Mutating a nanobody against a Streptomyces YbaB/EbfC protein

A lone phenylalanine, on a strand close to a helical methionine and histidine, is the most distinctive residue of this site, where many of the other side chains are charged. The target is a YbaB/EbfC family DNA-binding protein from Streptomyces, possibly just one domain of it, and the binder is a nanobody. The structures and binding effects described here may be plausible, but all are computed and none is measured.

Target sequence: MAEPLEKRLEKAMAELEAVQEAVARTERELREASFAVVSSDRAVRVTVGSQGELAGIEFLEKKYRDMSAQELAASVLEAAKDARLKMNRHVMRAMAPFTEPSADVPELKGFEVDWEKIFGPEVLREDDDRPDQGRAVPVWRDALGEDGED

Starting nanobody: EVQLVESGGGLVQAGDSLRLSCTASGRLSSNYQMAWFRQAPGKEREFVSVIDMDSGSTDYADSVRGRFSISADSAKNTVYLQMNSLKPEDTAVYYCAVRNVDDGVLLRSSSSYDHWGQGTQVTVSS

Modelled complex:
Amino acid sequence: MAEPLEKRLEKAMAELEAVQEAVARTERELREASFAVVSSDRAVRVTVGSQGELAGIEFLEKKYRDMSAQELAASVLEAAKDARLKMNRHVMRAMAPFTEPSADVPELKGFEVDWEKIFGPEVLREDDDRPDQGRAVPVWRDALGEDGED
Amino acid sequence: EVQLVESGGGLVQAGDSLRLSCTASGRLSSNYQMAWFRQAPGKEREFVSVIDMDSGSTDYADSVRGRFSISADSAKNTVYLQMNSLKPEDTAVYYCAVRNVDDGVLLRSSSSYDHWGQGTQVTVSS
């Protein structure tokens, strides 16, 4: 039945403190998270951090020696896009517990986050349900053309 | 239950090398990551290095980058930490840790790791 007001307030303050601590812990984990993806041609490995920043590029097996600058740039961009998508999904999953109302304290409603607006629609899709959009999606690759610089 | 057994600790002089190993046993998912942490007396446990046992991707704390190298034998569920150019500030208890993963993201926080070894002492004298 209904709890005394003092008990309900005490419970709400404890839950708020627990949520604040959990958010802080999650933010610390994300600040130092990294993810690496190898391009489909296996020429490069690209590493990104949780904000999508490029943290590293590694050229593999000296394959770059047989590639034009345009081909190499395309491989880097492909791997970076894939790494960012997977990192964005990780961030979304890590933050998910904070976007729902508390079961113990319904007055704590959680954060409203529009993941699709922040990360794009692909973050919400499951890989096994994904239509083949790879041919149409990386339009910026074509914009780099033949006149890209090293 | 996952169990972790570390070995290879000891007393060395500054500039020496040591190799730590850690073997995981028990129920591990097909995708897991193994990491080394260390804790000096009076200090918080700090991240040293991590490897994804499937992809071989690695990360290192800045304080050890270039001196330490992590590697794995995934057939034996074993991770190694090669520690070169040891300094007195590397003195600590070194812990092996494991996390099961559903993506390949590498995490440095100790709270991200589910199972821990007992630790092995590394002491570097000047």
């Amino acid at each position: 039945m209904a709890e005394p007001l003092e008990k309900r307030l005490e419970k709400a303050m404890a839950e708020l403190e627990a949520v604040q601590e959990a958010v802080a812990r999650t933010e610390r984990e994300l600040r130092e998270a990294s993810f690496a993806v190898v391009s489909s041609d296996r020429a490069v490995r690209v590493t990104v951090g949780s904000q999508g920043e490029l943290a590293g590029i590694e050229f593999l097996e000296k394959k770059y020696r047989d590639m034009s600058a345009q081909e190499l740039a395309a491989s880097v961009l492909e791997a970076a896009k894939d790494a960012r998508l997977k990192m964005n999904r990780h961030v979304m999953r890590a933050m998910a517990p904070f976007t729902e109302p508390s079961a113990d304290v319904p007055e704590l409603k959680g954060f409203e986050v529009d993941w699709e607006k922040i990360f794009g629609p692909e973050v919400l899709r499951e890989d096994d349900d994904r239509p083949d959009q790879g041919r149409a999606v990386p339009v910026w690759r074509d914009a780099l053309g033949e006149d890209g610089e090293d | 239950e996952v169990q972790l057994v570390e070995s290879g600790g000891g007393l060395v002089q500054a500039g020496d090398s040591l190799r730590l190993s850690c073997t995981a046993s028990g129920r591990l998912s097909s995708n897991y990551q193994m990491a080394w942490f260390r804790q000096a007396p009076g200090k918080e446990r700090e991240f040293v290095s991590v490897i994804d046992m499937d992809s071989g991707s690695t990360d290192y704390a800045d304080s050890v980058r270039g001196r330490f190298s992590i590697s794995a034998d995934s057939a034996k569920n074993t991770v190694y930490l090669q520690m070169n150019s040891l300094k007195p500030e590397d003195t600590a208890v070194y812990y092996c840790a494991v996390r099961n993963v559903d993506d390949g993201v590498l995490l440095r926080s100790s709270s991200s790791y589910d199972h821990w070894g007992q630790g092995t002492q590394v002491t570097v004298s000047s």

Numbering runs sequentially along each chain and follows no antibody scheme. At the start, the nanobody holds on through CDR3. Its Asp103 hydrogen-bonds to target His90, Val105 lies against target Phe35, Met87 and His90, and Leu106 pairs backbone to backbone with target Ser34. Its Leu107 and Arg108 rest on target Ala33 and Glu32 respectively, while Ser111 and Ser112 hydrogen-bond to target Glu29. Mutations are always in the nanobody, and each variant is compared with the parent, the best design up to that point.

R108K, in CDR3, seems to help predicted binding. Lysine keeps the positive charge and lies against target Glu32 as arginine does, but the pose shifts. Its slimmer tip may fit better beside the glutamate, though the contacts do not settle this. The variant becomes the parent.

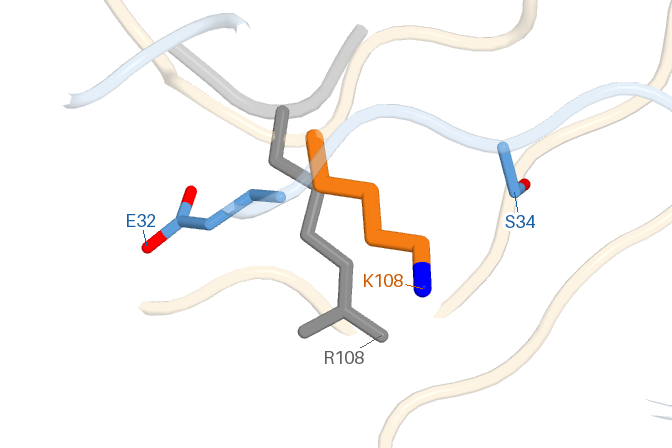
R108K beside target Glu32 and Ser34, with the old side chain gray, the new one orange and target residues blue. In every panel, a dashed line is a polar contact in that particular model; the text goes by what most predictions agree on, which may be fewer bonds.

According to the prediction, the CDR3 variant D102T binds about as well as the parent. Asp102 sits near the like charge of target Glu149, while threonine makes no steady contact. Removing that possible repulsion brings no evident gain, so the aspartate stays.

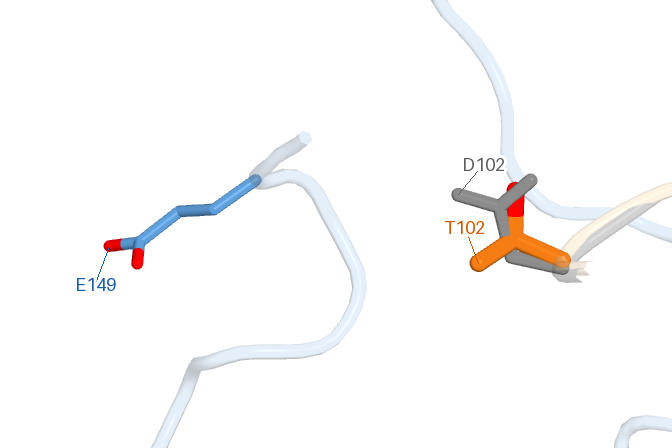
D102T with target Glu149.

G104I, also in CDR3, is likely a major setback in the model. Gly104 only grazes target Phe35, and with isoleucine there the complex cannot be placed reliably. A branched side chain may have no room, or the loop may need the backbone freedom of glycine. The parent stands.

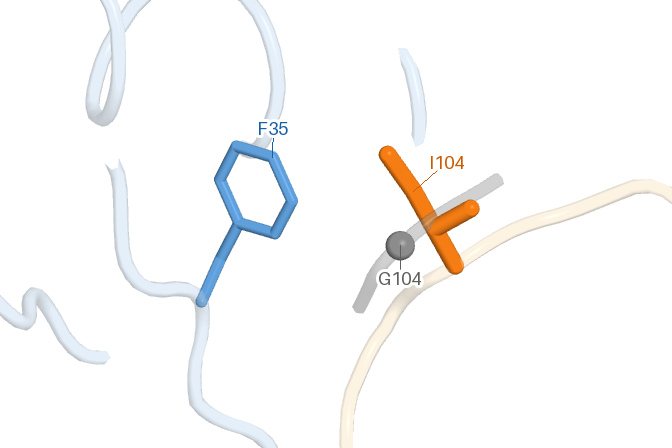
G104I laid onto the parent's pose, with target Phe35.

Together, the CDR3 mutations D103V and K108Y seem to hurt predicted binding badly. In the parent, Asp103 rests on and hydrogen-bonds to target His90 and forms a salt bridge with target Arg93, while Lys108 lies against target Glu32. The variant removes both charges, has no dependable pose and is dropped. Either mutation, or both, could be responsible.

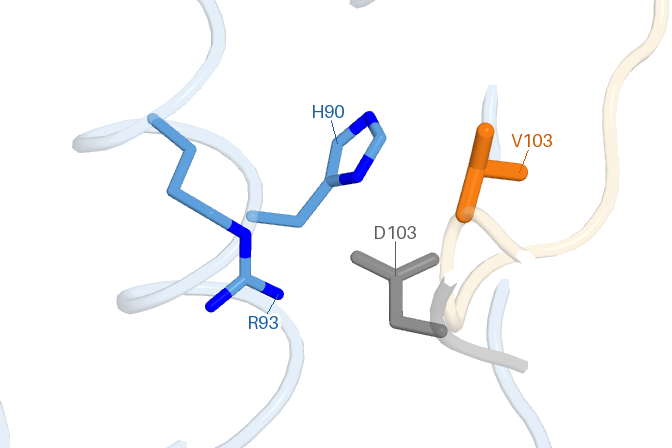
D103V laid onto the parent's pose, with target His90 and Arg93.

The prediction has S112H binding far worse than the parent. Ser112, in CDR3, hydrogen-bonds to target Glu29, and with histidine no convincing arrangement emerges. The ring may be too large for a place that a small hydroxyl group suits. Serine is retained.

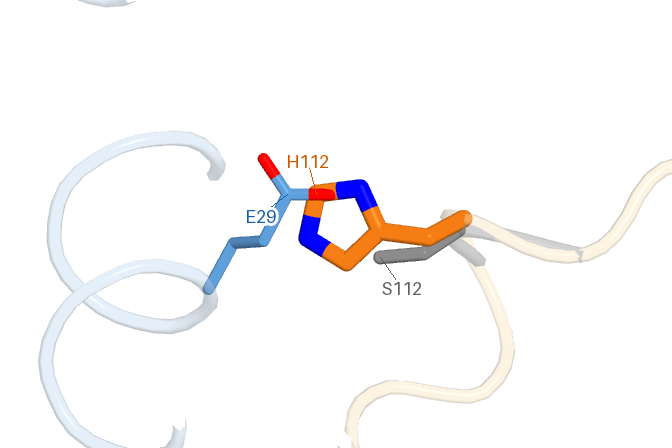
S112H laid onto the parent's pose, with target Glu29.

S57N, in CDR2, is likely an improvement, as computed. Serine only brushes target Ala36 and Arg45. Asparagine rests on Ala36 and hydrogen-bonds both to its backbone and to Arg45. The longer reach of an amide that can both donate and accept probably explains the gain, and this becomes the parent.

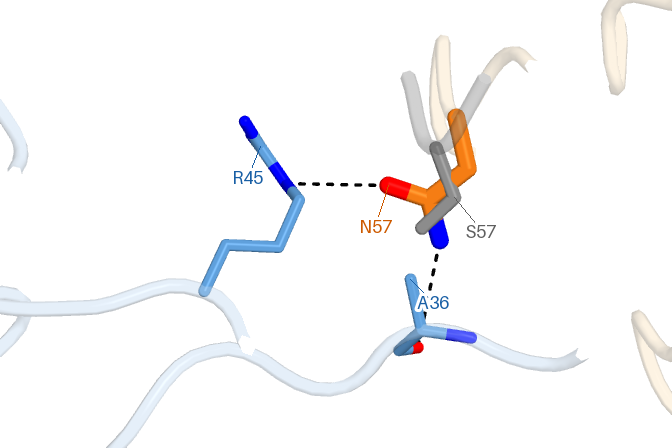
S57N with target Ala36 and Arg45.

D103I with V105I, both in CDR3, appears to weaken modelled binding severely. Isoleucine at 103 cannot supply the aspartate's polar links to target His90 and Arg93, and at 105 it adds a carbon where valine already meets target Phe35, Met87 and His90. No reliable pose results, and the two effects cannot be separated. Neither mutation is kept.

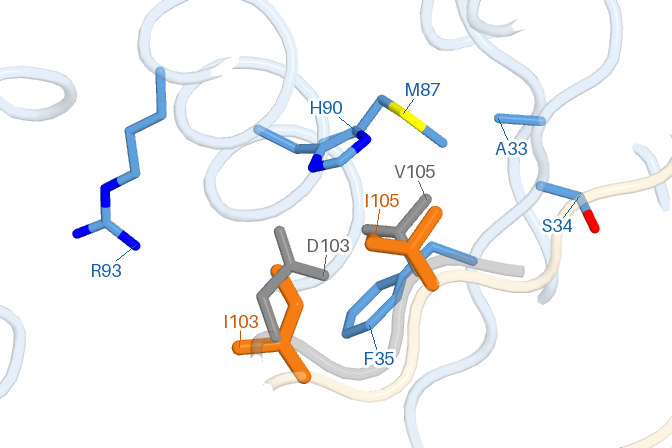
V105I and D103I with target Ala33, Ser34, Phe35, Met87, His90 and Arg93.

By the prediction, the variant with N57L in CDR2 and V105L in CDR3 binds much more weakly than the parent. Leucine at 57 cannot make the amide's hydrogen bonds to target Ala36 and Arg45, and at 105 it presents a different shape to target Phe35, Met87 and His90. The pose becomes uncertain, possibly for both reasons, and the pair is discarded.

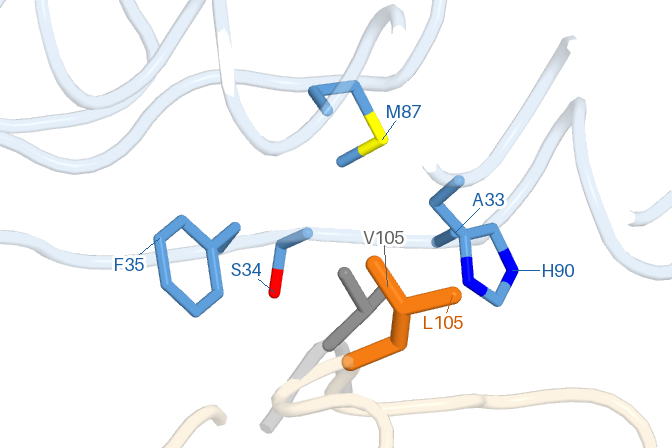
V105L laid onto the parent's pose, with target Ala33, Ser34, Phe35, Met87 and His90.

L106F, in CDR3, is expected to be an improvement. The backbone hydrogen bond to target Ser34 survives, and the new ring also lies against that serine. The pose shifts, and nanobody Lys108 gains its own hydrogen bond to Ser34. The benefit plausibly comes from this fuller engagement of the target loop, and the variant takes over as parent.

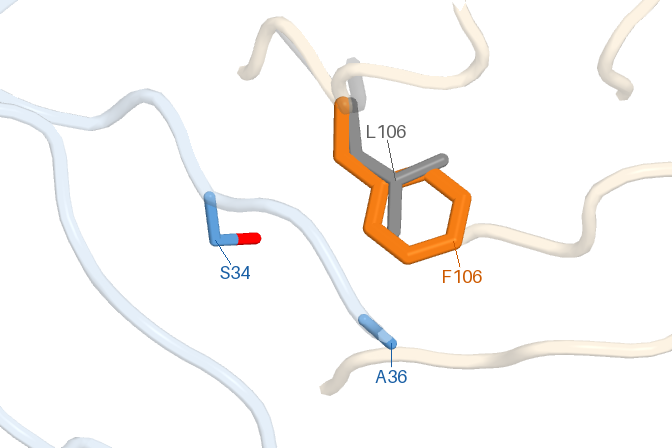
L106F with target Ser34 and Ala36.

T58G in CDR2, combined with S109T in CDR3, seems to help computed binding. Position 58 has no steady target contact before or after, while Thr109 just reaches target Arg28 and Glu29, a touch the serine lacks. The pose shifts too. Such slight contacts explain little, and neither mutation can be credited alone, so both are carried forward.

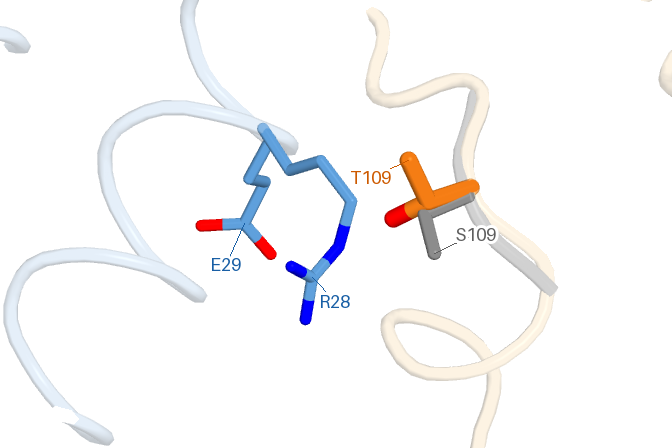
S109T with target Arg28 and Glu29, the old binder laid onto the new pose.

According to the prediction, T109I binds much as the parent does. Isoleucine turns the light touch on target Arg28 and Glu29 into real packing, with a shift in pose. A hydrophobic group may gain little against these charged helix residues, and threonine stays.

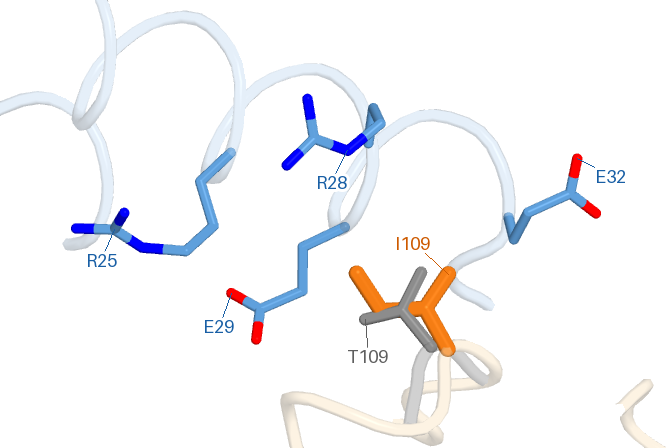
T109I with target Arg25, Arg28, Glu29 and Glu32.

D59T, in CDR2, is likely a large setback for modelled binding. Asp59 hydrogen-bonds to target Ser34, and the threonine variant finds no trustworthy pose. Threonine can hydrogen-bond too, so the reach or charge of the carboxylate probably matters. The aspartate is kept.

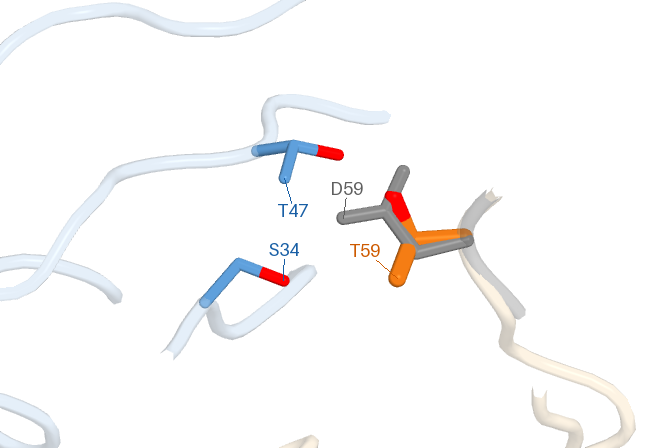
D59T laid onto the parent's pose, with target Ser34 and Thr47.

S112T seems to matter little for predicted binding. The hydrogen bond to target Glu29 gives way to simple packing as the pose shifts. Taken with the histidine variant, this suggests that small size counts for more here than that particular bond. The parent is unchanged.

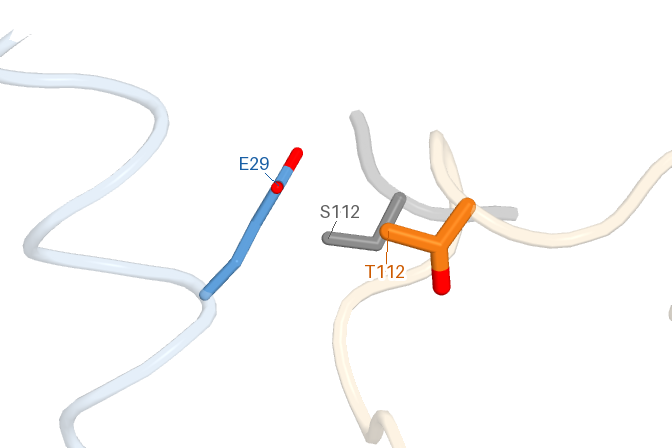
S112T with target Glu29.

The CDR2 variant D54L is predicted to bind about as well as the parent. Neither aspartate nor leucine holds a steady target contact, which may be why so large a chemical change passes unnoticed. It is not adopted.

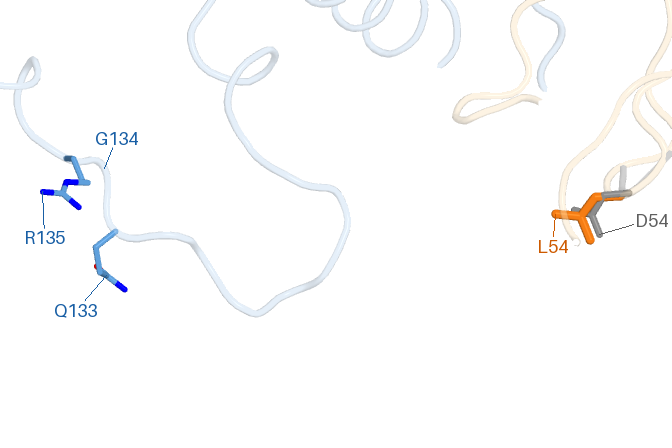
D54L with target Gln133, Gly134 and Arg135.

G104A is likely a severe setback, by the calculation. Alanine does press on target Phe35, which glycine only grazes, but the pose shifts. Nanobody Asp103 loses its salt bridge to target Arg93, and Val105 loses target Met87. Even a methyl group apparently unseats its neighbors, consistent with the isoleucine result, so glycine remains.

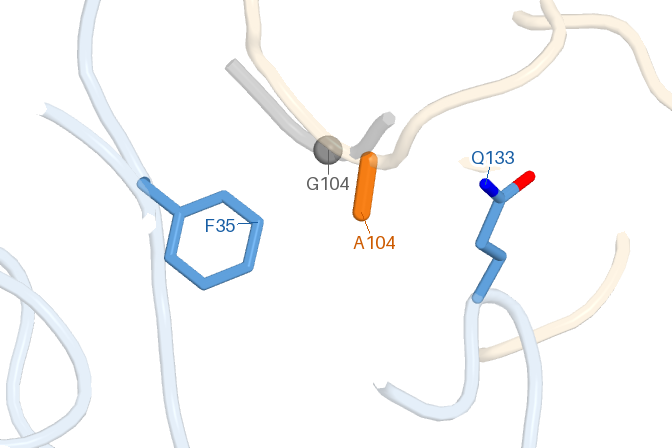
G104A with target Phe35 and Gln133.

L107F, in CDR3, appears to hurt predicted binding greatly. In the current parent the leucine rests on target Glu29, whereas phenylalanine spreads across Glu29, Leu30, Ala33 and His90. Meanwhile the nanobody's Asp103 loses target Arg93, its Val105 loses target Met87, and its Lys108 loses the hydrogen bond to target Ser34. The ring seems to make room at the expense of more valuable contacts, and it is rejected.

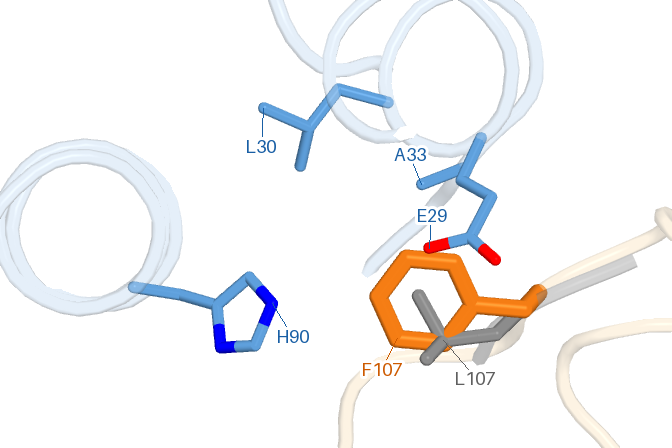
L107F with target Glu29, Leu30, Ala33 and His90.

The prediction puts V105N far below the parent for binding. Valine sits against target Phe35, Met87 and His90, and with asparagine no credible pose is found. An amide of similar size is probably too polar for this patch. The failed pairs containing isoleucine or leucine here leave open whether a larger hydrophobic residue would fit. Valine stays.

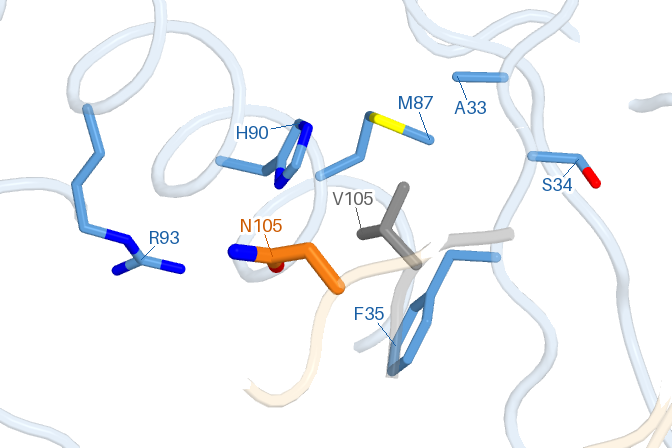
V105N laid onto the parent's pose, with target Ala33, Ser34, Phe35, Met87, His90 and Arg93.

D103P is expected to be a large setback. The proline variant makes a backbone hydrogen bond to target His90, but lacks the aspartate's packing there and its salt bridge to target Arg93. The pose shifts, and nanobody Asn57 no longer rests on target Ala36. Loss of the carboxylate is common to every variant at 103 and is a reasonable explanation, although proline also constrains the backbone. The parent is retained.

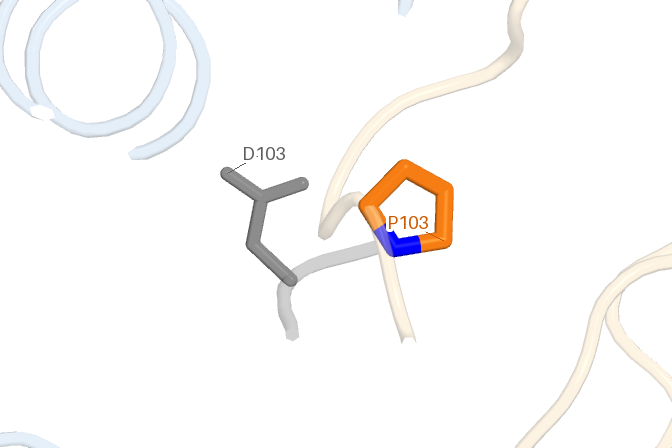
D103P, with the old binder laid onto the new pose and no target residue close enough to draw.

The best design overall carries S57N, T58G, L106F, R108K and S109T. It is predicted to bind far better than the starting nanobody, and its interface is modelled with moderate confidence.

Final nanobody: EVQLVESGGGLVQAGDSLRLSCTASGRLSSNYQMAWFRQAPGKEREFVSVIDMDSGNGDYADSVRGRFSISADSAKNTVYLQMNSLKPEDTAVYYCAVRNVDDGVFLKTSSSYDHWGQGTQVTVSS

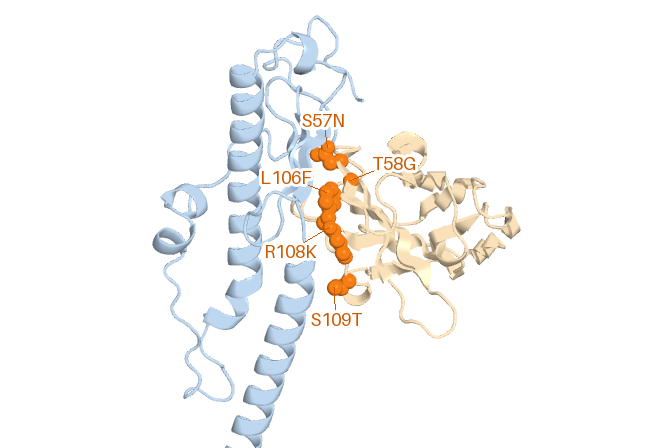
The whole final complex, with the target pale blue, the binder pale orange and the side chains that differ from the start as orange spheres.

For this target, the predictions favor a closely fitted CDR3: aspartate at 103 for target His90 and Arg93, glycine at 104, and a compact hydrophobic valine at 105 against target Phe35, Met87 and His90. Around target Ser34 they favor an aromatic ring and backbone pairing at nanobody position 106, a lysine at 108 that also engages target Glu32, and an aspartate at 59. An amide at 57 suits target Ala36 and Arg45, while leucine at 107 and a small serine or threonine at 112 suit target Glu29.

The substitutions tried at 54 and 102, and isoleucine at 109, make little predicted difference. The predictions argue against a side chain at 104, a polar one at 105, a ring at 107 or 112, and giving up the carboxylate at 59 or 103. Extra packing is worth seeking only where it leaves the existing contacts in place.